Reading the interface between a nanobody and a cupin domain

An aspartate in one of the target's loops stood out at this site, because it met the starting binder in a salt bridge amid otherwise uncharged contacts. The target was a cupin type-2 domain-containing protein, possibly one domain of a longer chain, and the binder was a nanobody. All structures and binding effects described here were computed, and none was measured.

Target sequence: MPSYSYQTRTDFGNSPFTVNISDAAKQNQYYRTALWTGEHLQVTLMSINVGDDIGLEIHPDTDQFLRIEQGQGLVQMGSNPNHLHFESGVSADSAIMVPANTWHNVINTGLVPLKLYSIYAPPHHPFGTVQPTKADAMET

Starting nanobody: QVQLQESGGGLVQAGGSLRLSCAVSGIDASGAINYWYRQAPGKQRELVAIILSDGSTNYADSAKGRFTISRDNTKNTVYLQMDNLKPEDTAVYYCNAMHNSRRYWGQGTQVTVSS

Predicted complex (target, then binder):
Amino acid sequence: MPSYSYQTRTDFGNSPFTVNISDAAKQNQYYRTALWTGEHLQVTLMSINVGDDIGLEIHPDTDQFLRIEQGQGLVQMGSNPNHLHFESGVSADSAIMVPANTWHNVINTGLVPLKLYSIYAPPHHPFGTVQPTKADAMET
Amino acid sequence: QVQLQESGGGLVQAGGSLRLSCAVSGIDASGAINYWYRQAPGKQRELVAIILSDGSTNYADSAKGRFTISRDNTKNTVYLQMDNLKPEDTAVYYCNAMHNSRRYWGQGTQVTVSS
Repeated sequence: MPSYSYQTRTDFGNSPFTVNISDAAKQNQYYRTALWTGEHLQVTLMSINVGDDIGLEIHPDTDQFLRIEQGQGLVQMGSNPNHLHFESGVSADSAIMVPANTWHNVINTGLVPLKLYSIYAPPHHPFGTVQPTKADAMET
Repeated sequence: QVQLQESGGGLVQAGGSLRLSCAVSGIDASGAINYWYRQAPGKQRELVAIILSDGSTNYADSAKGRFTISRDNTKNTVYLQMDNLKPEDTAVYYCNAMHNSRRYWGQGTQVTVSS
């Protein structure tokens, strides 16, 4: 098991950058890690454990795109946090569009970690965000 | 108030069968994702089976072919049928529901499989 390098860079933002994002998402072991944070958009990678979910969220001023790279999930969205009217199953290659000011969650309904990347426009998380577990992210 | 109550655990000989029940009150189980987990002594809690709101199911490898999750919407109850039980299935079994992105846990029911 290689240890984390103290010099390992995880957010390559605001510079020209290319990556196989499917490979990056599948290899990511953290609940959330910022991959590229720019002025107008932010790319994060996420891994959602079996039996777990992203958590119910709302982003008042940010649209969010998510793309599933591995696994099976259920997306729920709505204007009321106590009744999420929109519901759709998702799997590899599914895209999820979350308008600003929309309650949403993505739930792992499969038997492998759910691997995905997300794009926020404008950026939502601090540059260089690394949240190894969902508990580390509970106050976002 | 949402409550989940497991029943049906007990002592059974290897090769035997048990059916666990999870009585759900306070929410409609048909509108939830329902899970069965188990936790053996000294081990991490592990997922056993899932039933989605549309009735589709997924199973852990350890459960495939032996366990069946189901839901009776008229009784608001989720079941786990466990066949061909093995000593390694010995654990506390927990039901869990995810409804409107909130999780609810039952208290657990002990299953003990003797050789």

Residues are numbered sequentially along each chain, without an antibody numbering scheme. The aspartate was target D53, paired with binder R103 in CDR3. Elsewhere in CDR3, M98 lay against target D53 and I107, S101 met L56 and N105, and N100 and R102 hydrogen-bonded to N82. The binder's CDR2 gathered around target T109 and L111, while I33 of CDR1 rested on L74 and I107. In the framework, L47 touched target V50, and Y37 bonded to the backbone of G51. Each step mutated the template, meaning the best design up to that point.

In step 1, the Y35L+I50E+R102P variant was predicted to be far less able to bind the target. No reliable pose emerged. In the template, Y35 of CDR1 had grazed target G51, I107 and N108, I50 of CDR2 had rested on T109, and R102 had bonded to N82. A charge at a packing position or a proline constraining CDR3 could each be costly, but their effects could not be separated.

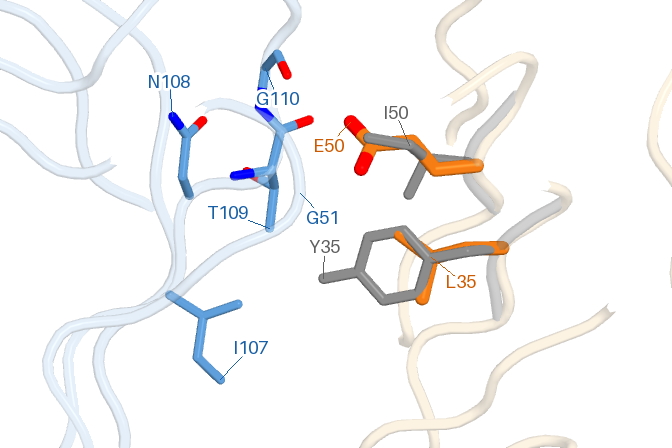
I50E and Y35L laid onto the template's pose near target G51 and I107 to G110, with old side chains gray, new ones orange and target residues blue. Dashes in these pictures mark polar contacts in a single prediction; the description keeps to bonds found in a majority of the models.

Step 2, R103N, seemed to hurt predicted binding severely, and the variant could not be placed with confidence. The arginine had both paired with target D53 and donated a hydrogen bond to the backbone of G51. Asparagine can also donate hydrogen bonds, but it is neutral and much shorter, so it probably could not do either job from this position.

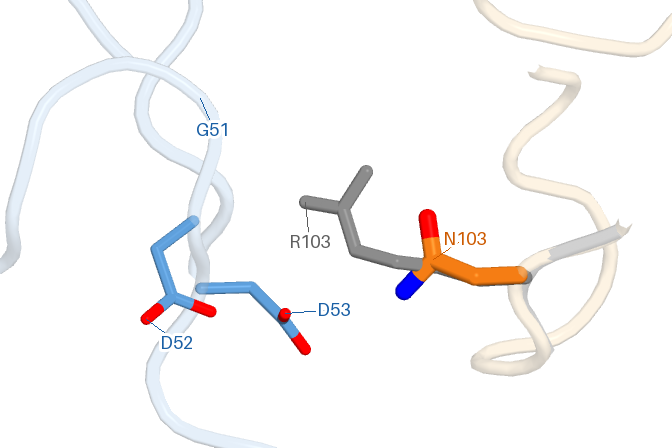
R103N laid onto the template's pose, with target G51, D52 and D53.

With R103I in step 3, modelled recognition of the target was much poorer, again without a dependable pose. Isoleucine offers the acidic loop neither a charge nor a side-chain donor. Since polar and hydrophobic replacements fared alike, the likely requirement was arginine's positive charge at the end of a long side chain.

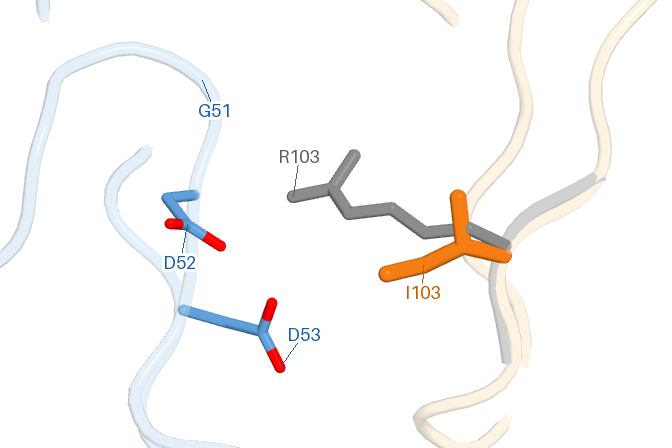
R103I laid onto the template's pose, with target G51, D52 and D53.

For R102Y in step 4, the computed result was a loss relative to the template. The arginine's hydrogen bond to target N82 disappeared, and the tyrosine only brushed P81 and N82. The ring apparently found too little surface to repay the lost bond, and the starting design remained the template.

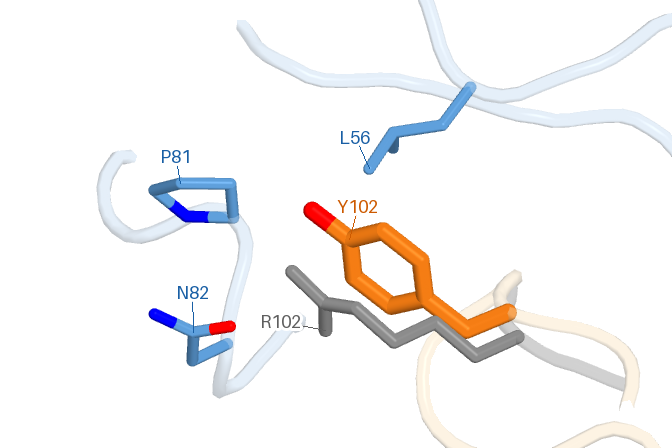
R102Y beside target L56, P81 and N82.

Step 5 introduced M98Y, which was expected to leave the binder better able to bind. Methionine had lain against target D53 and I107. Tyrosine kept the I107 contact and hydrogen-bonded to N105, plausibly suiting a spot where a hydrophobic and a polar side chain sit together on a strand. The surroundings adjusted too: binder L47 reached target L111, I50 reached G110, and R103 settled against D52. Meanwhile Y37 lost its bond to target G51, and S101 let go of N105. This variant became the template.

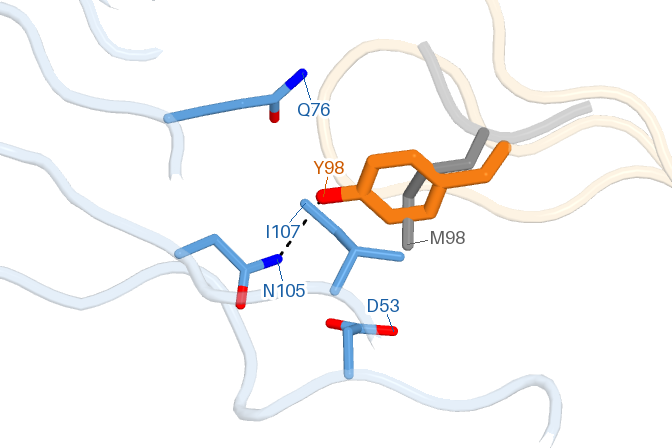
M98Y among target D53, Q76, N105 and I107.

S101G, in step 6, appeared to help predicted binding. This CDR3 serine had been left resting on target L56 alone, and glycine hardly touched even that. The contacts did not explain the gain, although glycine may have let the loop turn with less strain. The mutation was carried forward alongside M98Y.

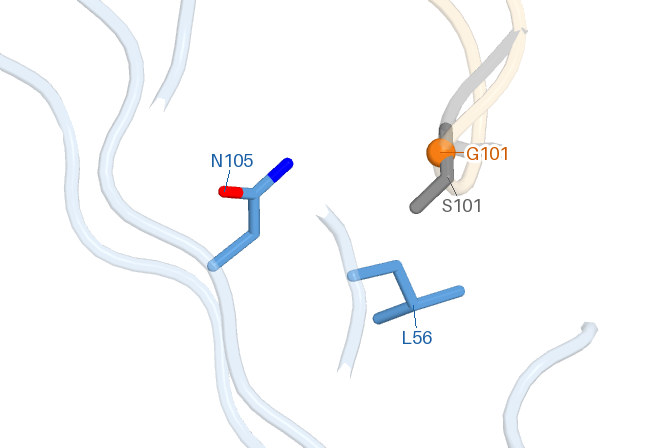
S101G near target L56 and N105.

In the L52Y+N58S+N100L variant of step 7, computed recognition was far poorer, and no convincing pose was found. In the template, L52 of CDR2 lay on target T109, and N100 of CDR3 held N82 through packing and a backbone hydrogen bond. N58, also in CDR2, now bonded to target Q72 as well as the T109 backbone, and leaned on L111. The mutations enlarged the leucine, shortened one asparagine and made the other nonpolar, so none could be blamed alone.

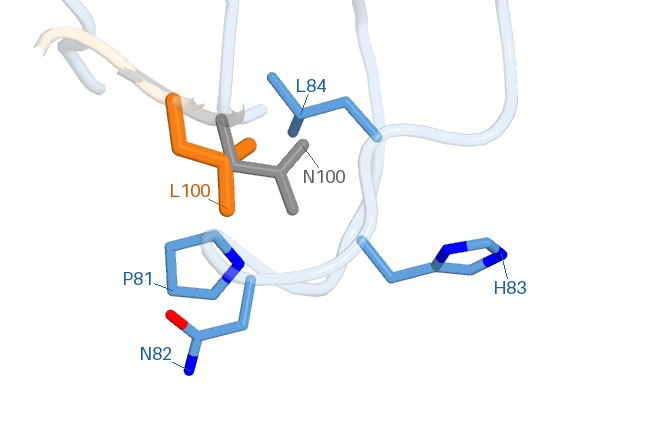
N100L beside target P81, N82, H83 and L84.

Step 8 examined G31T+Y98F+R102K, and the prediction was a large loss against the template. Position 31 in CDR1 had no lasting target contact before or after, and the same was now true of position 102. F98 lay against target D53 and I107 but lacked the hydroxyl that had bonded to N105, and binder I33 slipped off L74. The missing hydroxyl was a reasonable suspect, though it was not tested by itself.

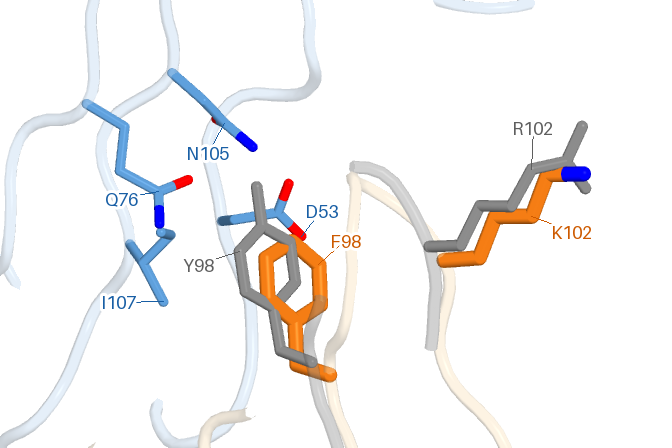
Y98F and R102K, with target D53, Q76, N105 and I107.

The Y35S variant of step 9 was modelled as much less able to bind, with no trustworthy pose. In this template, binder Y35 formed a hydrogen bond to the backbone of target N108. Serine keeps a hydroxyl but holds it close to the main chain, so it presumably fell short of N108 and left the ring's space empty.

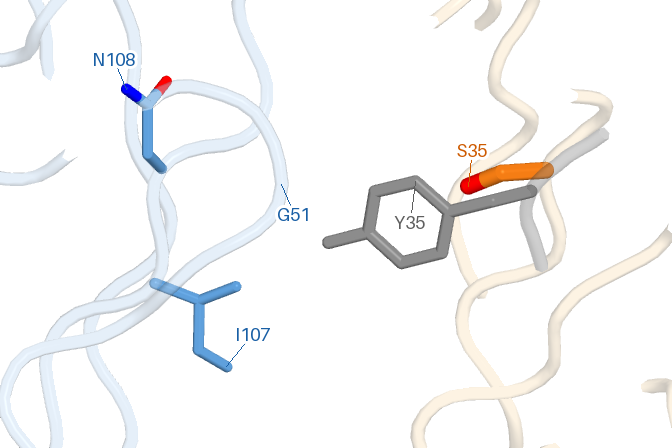
Y35S facing target G51, I107 and N108.

Y35F, in step 10, seemed to hurt predicted binding, though less than serine had. The ring settled on target G51 without the bond to N108. Binder Y37 regained its bond to the G51 backbone, and Y98 engaged Q76. However, I33 left target L74, L47 left L111, and S53 in CDR2 lost a hydrogen bond that the template made to E87. The comparison suggested that the ring supplied much of the fit and the hydroxyl helped fix its position.

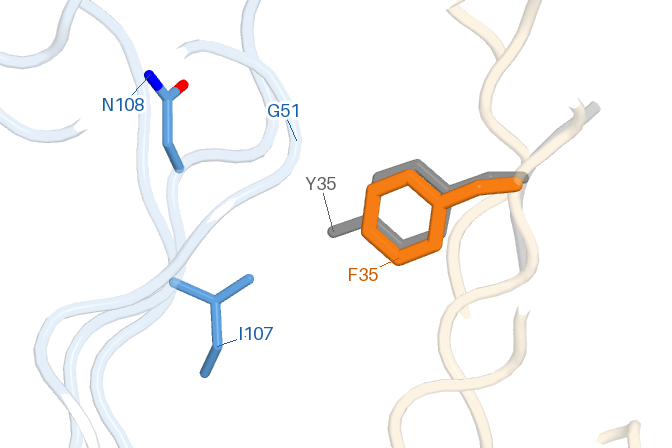
Y35F facing target G51, I107 and N108.

With S53Y+N58Y+N100Q in step 11, predicted recognition was far weaker, and the pose was uncertain. Each mutation enlarged a small hydrogen-bonding residue: S53 had bonded to target E87, N58 to Q72 and T109, and N100 to N82. The new side chains could all form hydrogen bonds, but perhaps not at the same distances. Individual effects remained unknown.

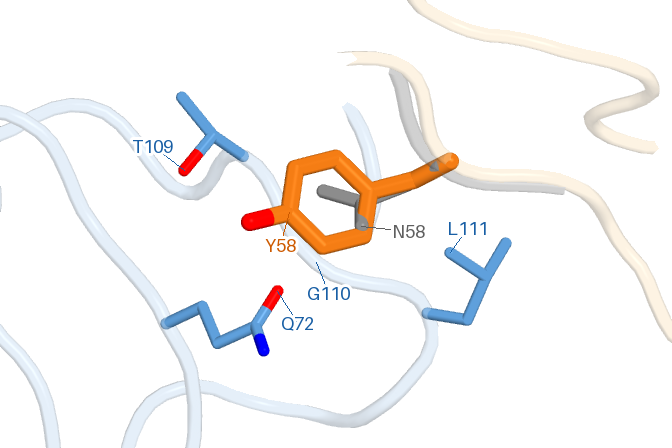
N58Y laid onto the template's pose, with target Q72, T109, G110 and L111.

For N58K in step 12, the computed outcome was a steep loss relative to the template. Lysine kept the hydrogen bonds to target Q72 and the T109 backbone but no longer lay against L111. Binder Y98 gained a bond to target Q76, while I33 lost L74, S53 lost E87, and N100 lost its packing on N82. The longer, charged side chain may have reached its partners only by unsettling the rest of the interface.

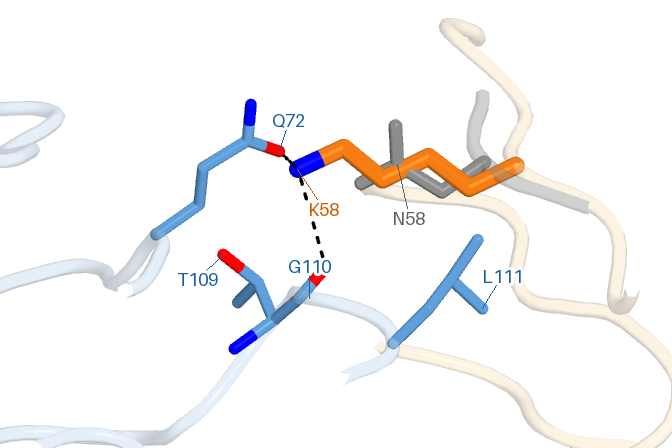
N58K with target Q72, T109, G110 and L111.

Step 13, L52F, was expected to leave the binder far less able to bind, and it yielded no secure pose. Leucine had rested on target T109, which binder I50 and N58 also touched. Phenylalanine is still hydrophobic, so the trouble was probably a larger, flatter shape in a crowded place. The same reading would fit the tyrosine included in step 7.

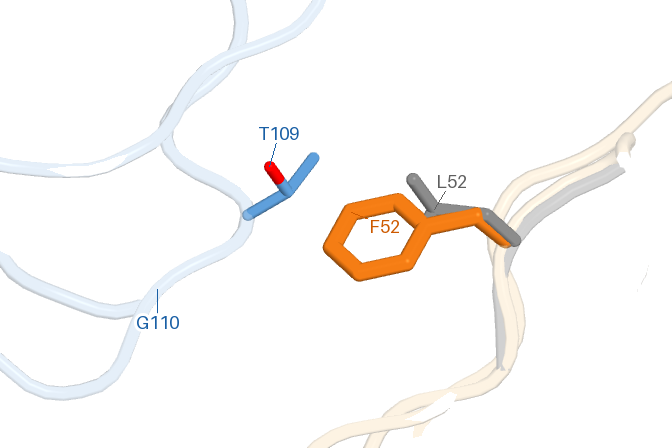
L52F laid onto the template's pose, with target T109 and G110.

N100G, in step 14, appeared to weaken modelled binding. The asparagine's packing and backbone bond at target N82 gave way to glancing contact with L56 and P81, and binder I33 and S53 lost L74 and E87. Glycine had been favored next door at position 101, but here it removed a side chain that seemed to tether CDR3.

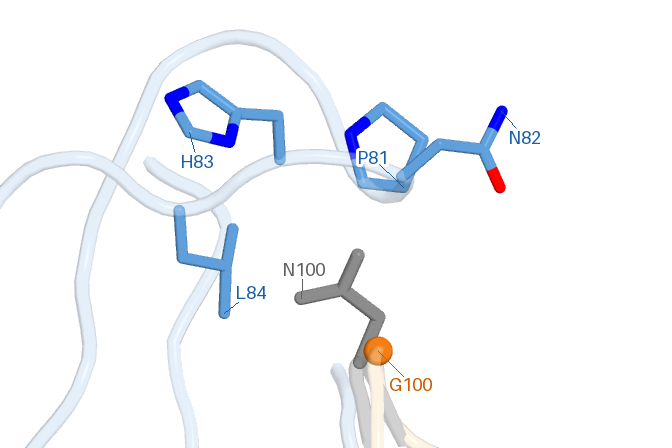
N100G beside target P81, N82, H83 and L84.

In the G31T+S53G+H99K variant of step 15, predicted recognition was better. Neither position 31 in CDR1 nor position 99 in CDR3 touched the target consistently, before or after, and G53 gave up the serine's bond to target E87. The contacts offered no explanation, and no single mutation could take the credit. That bond was evidently dispensable in this combination. All three mutations entered the template.

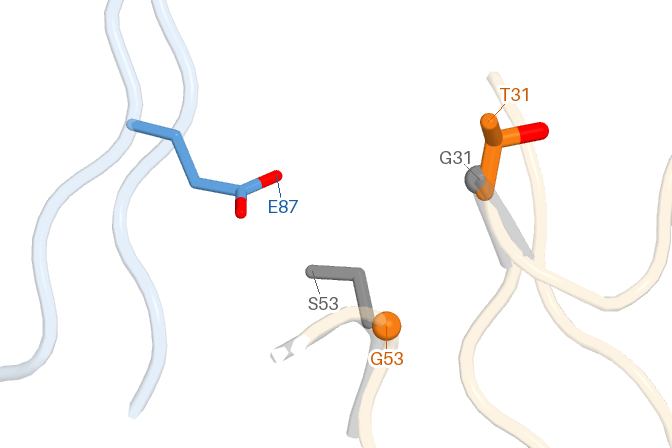
S53G and G31T, with target E87.

Step 16 examined N58F, and the result was a large predicted loss, with no well-defined pose. An aromatic ring might seem a natural neighbor for target L111, but it cannot replace the amide's hydrogen bonds to Q72 and the T109 backbone. Taken with the lysine result, this suggested that the position needed both polarity and a compact shape.

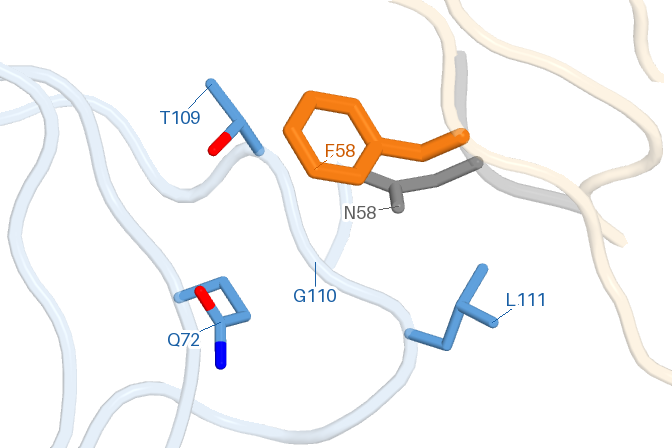
N58F laid onto the template's pose, with target Q72, T109, G110 and L111.

The Y35R variant of step 17 was predicted to be much less able to bind. Arginine preserved the bond to the target N108 backbone and lay against G51. Binder Y98 gained packing and a hydrogen bond at target D53, and R103 exchanged its packing on D52 for a salt bridge, while N58 came away from L111. The added polar contacts did not account for the loss. Alongside serine and phenylalanine, the result implied that position 35 was best served by a rigid, neutral ring bearing a donor.

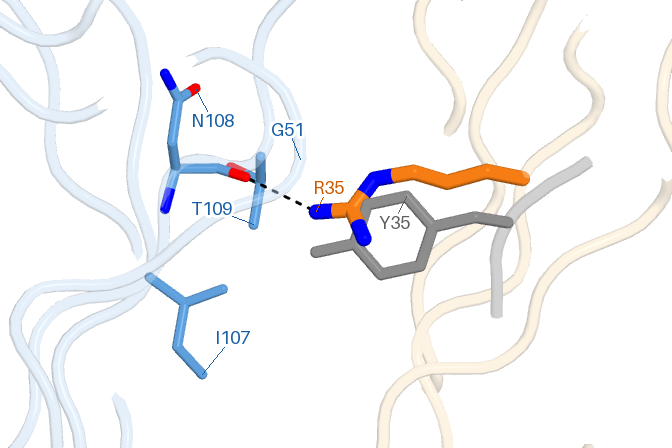
Y35R with target G51, I107, N108 and T109.

The best design overall came from step 15 and carried G31T+S53G+M98Y+H99K+S101G. Its predicted binding was far better than that of the starting nanobody, and its interface was modelled with confidence.

Final nanobody: QVQLQESGGGLVQAGGSLRLSCAVSGIDASTAINYWYRQAPGKQRELVAIILGDGSTNYADSAKGRFTISRDNTKNTVYLQMDNLKPEDTAVYYCNAYKNGRRYWGQGTQVTVSS

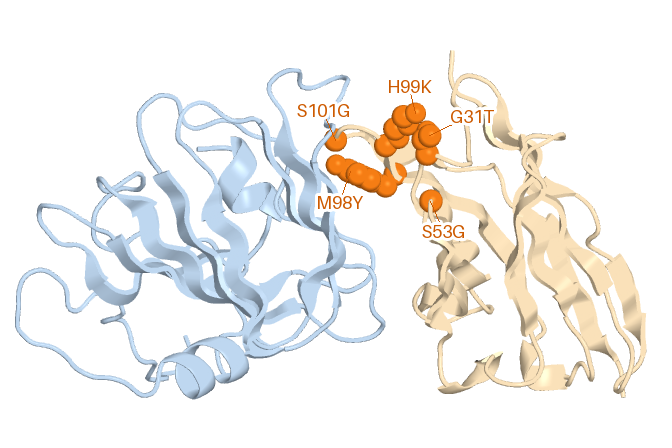
The final complex, with the target pale blue, the binder pale orange and the side chains that differ from the start as orange spheres.

For this target, the predictions favored arginine at binder position 103, reaching the target's G51 to D53 loop, and tyrosines at 35 and 98, offering hydroxyls to the N108 backbone and to N105. They favored compact amides at binder 58, among target Q72, T109 and L111, and at 100, against N82. Leucine suited binder 52 on target T109. The aliphatic I33, L47 and I50 completed the packing on target L74, I107, V50 and T109 to L111, although none was mutated alone. Glycine was preferred to serine at binder 101.

The predictions argued against removing the charge at binder 103, placing aromatic bulk at 52 or 58, or stripping the side chain from 100. They also disfavored long, charged substitutes at 35 and 58, even when these kept the original hydrogen bonds.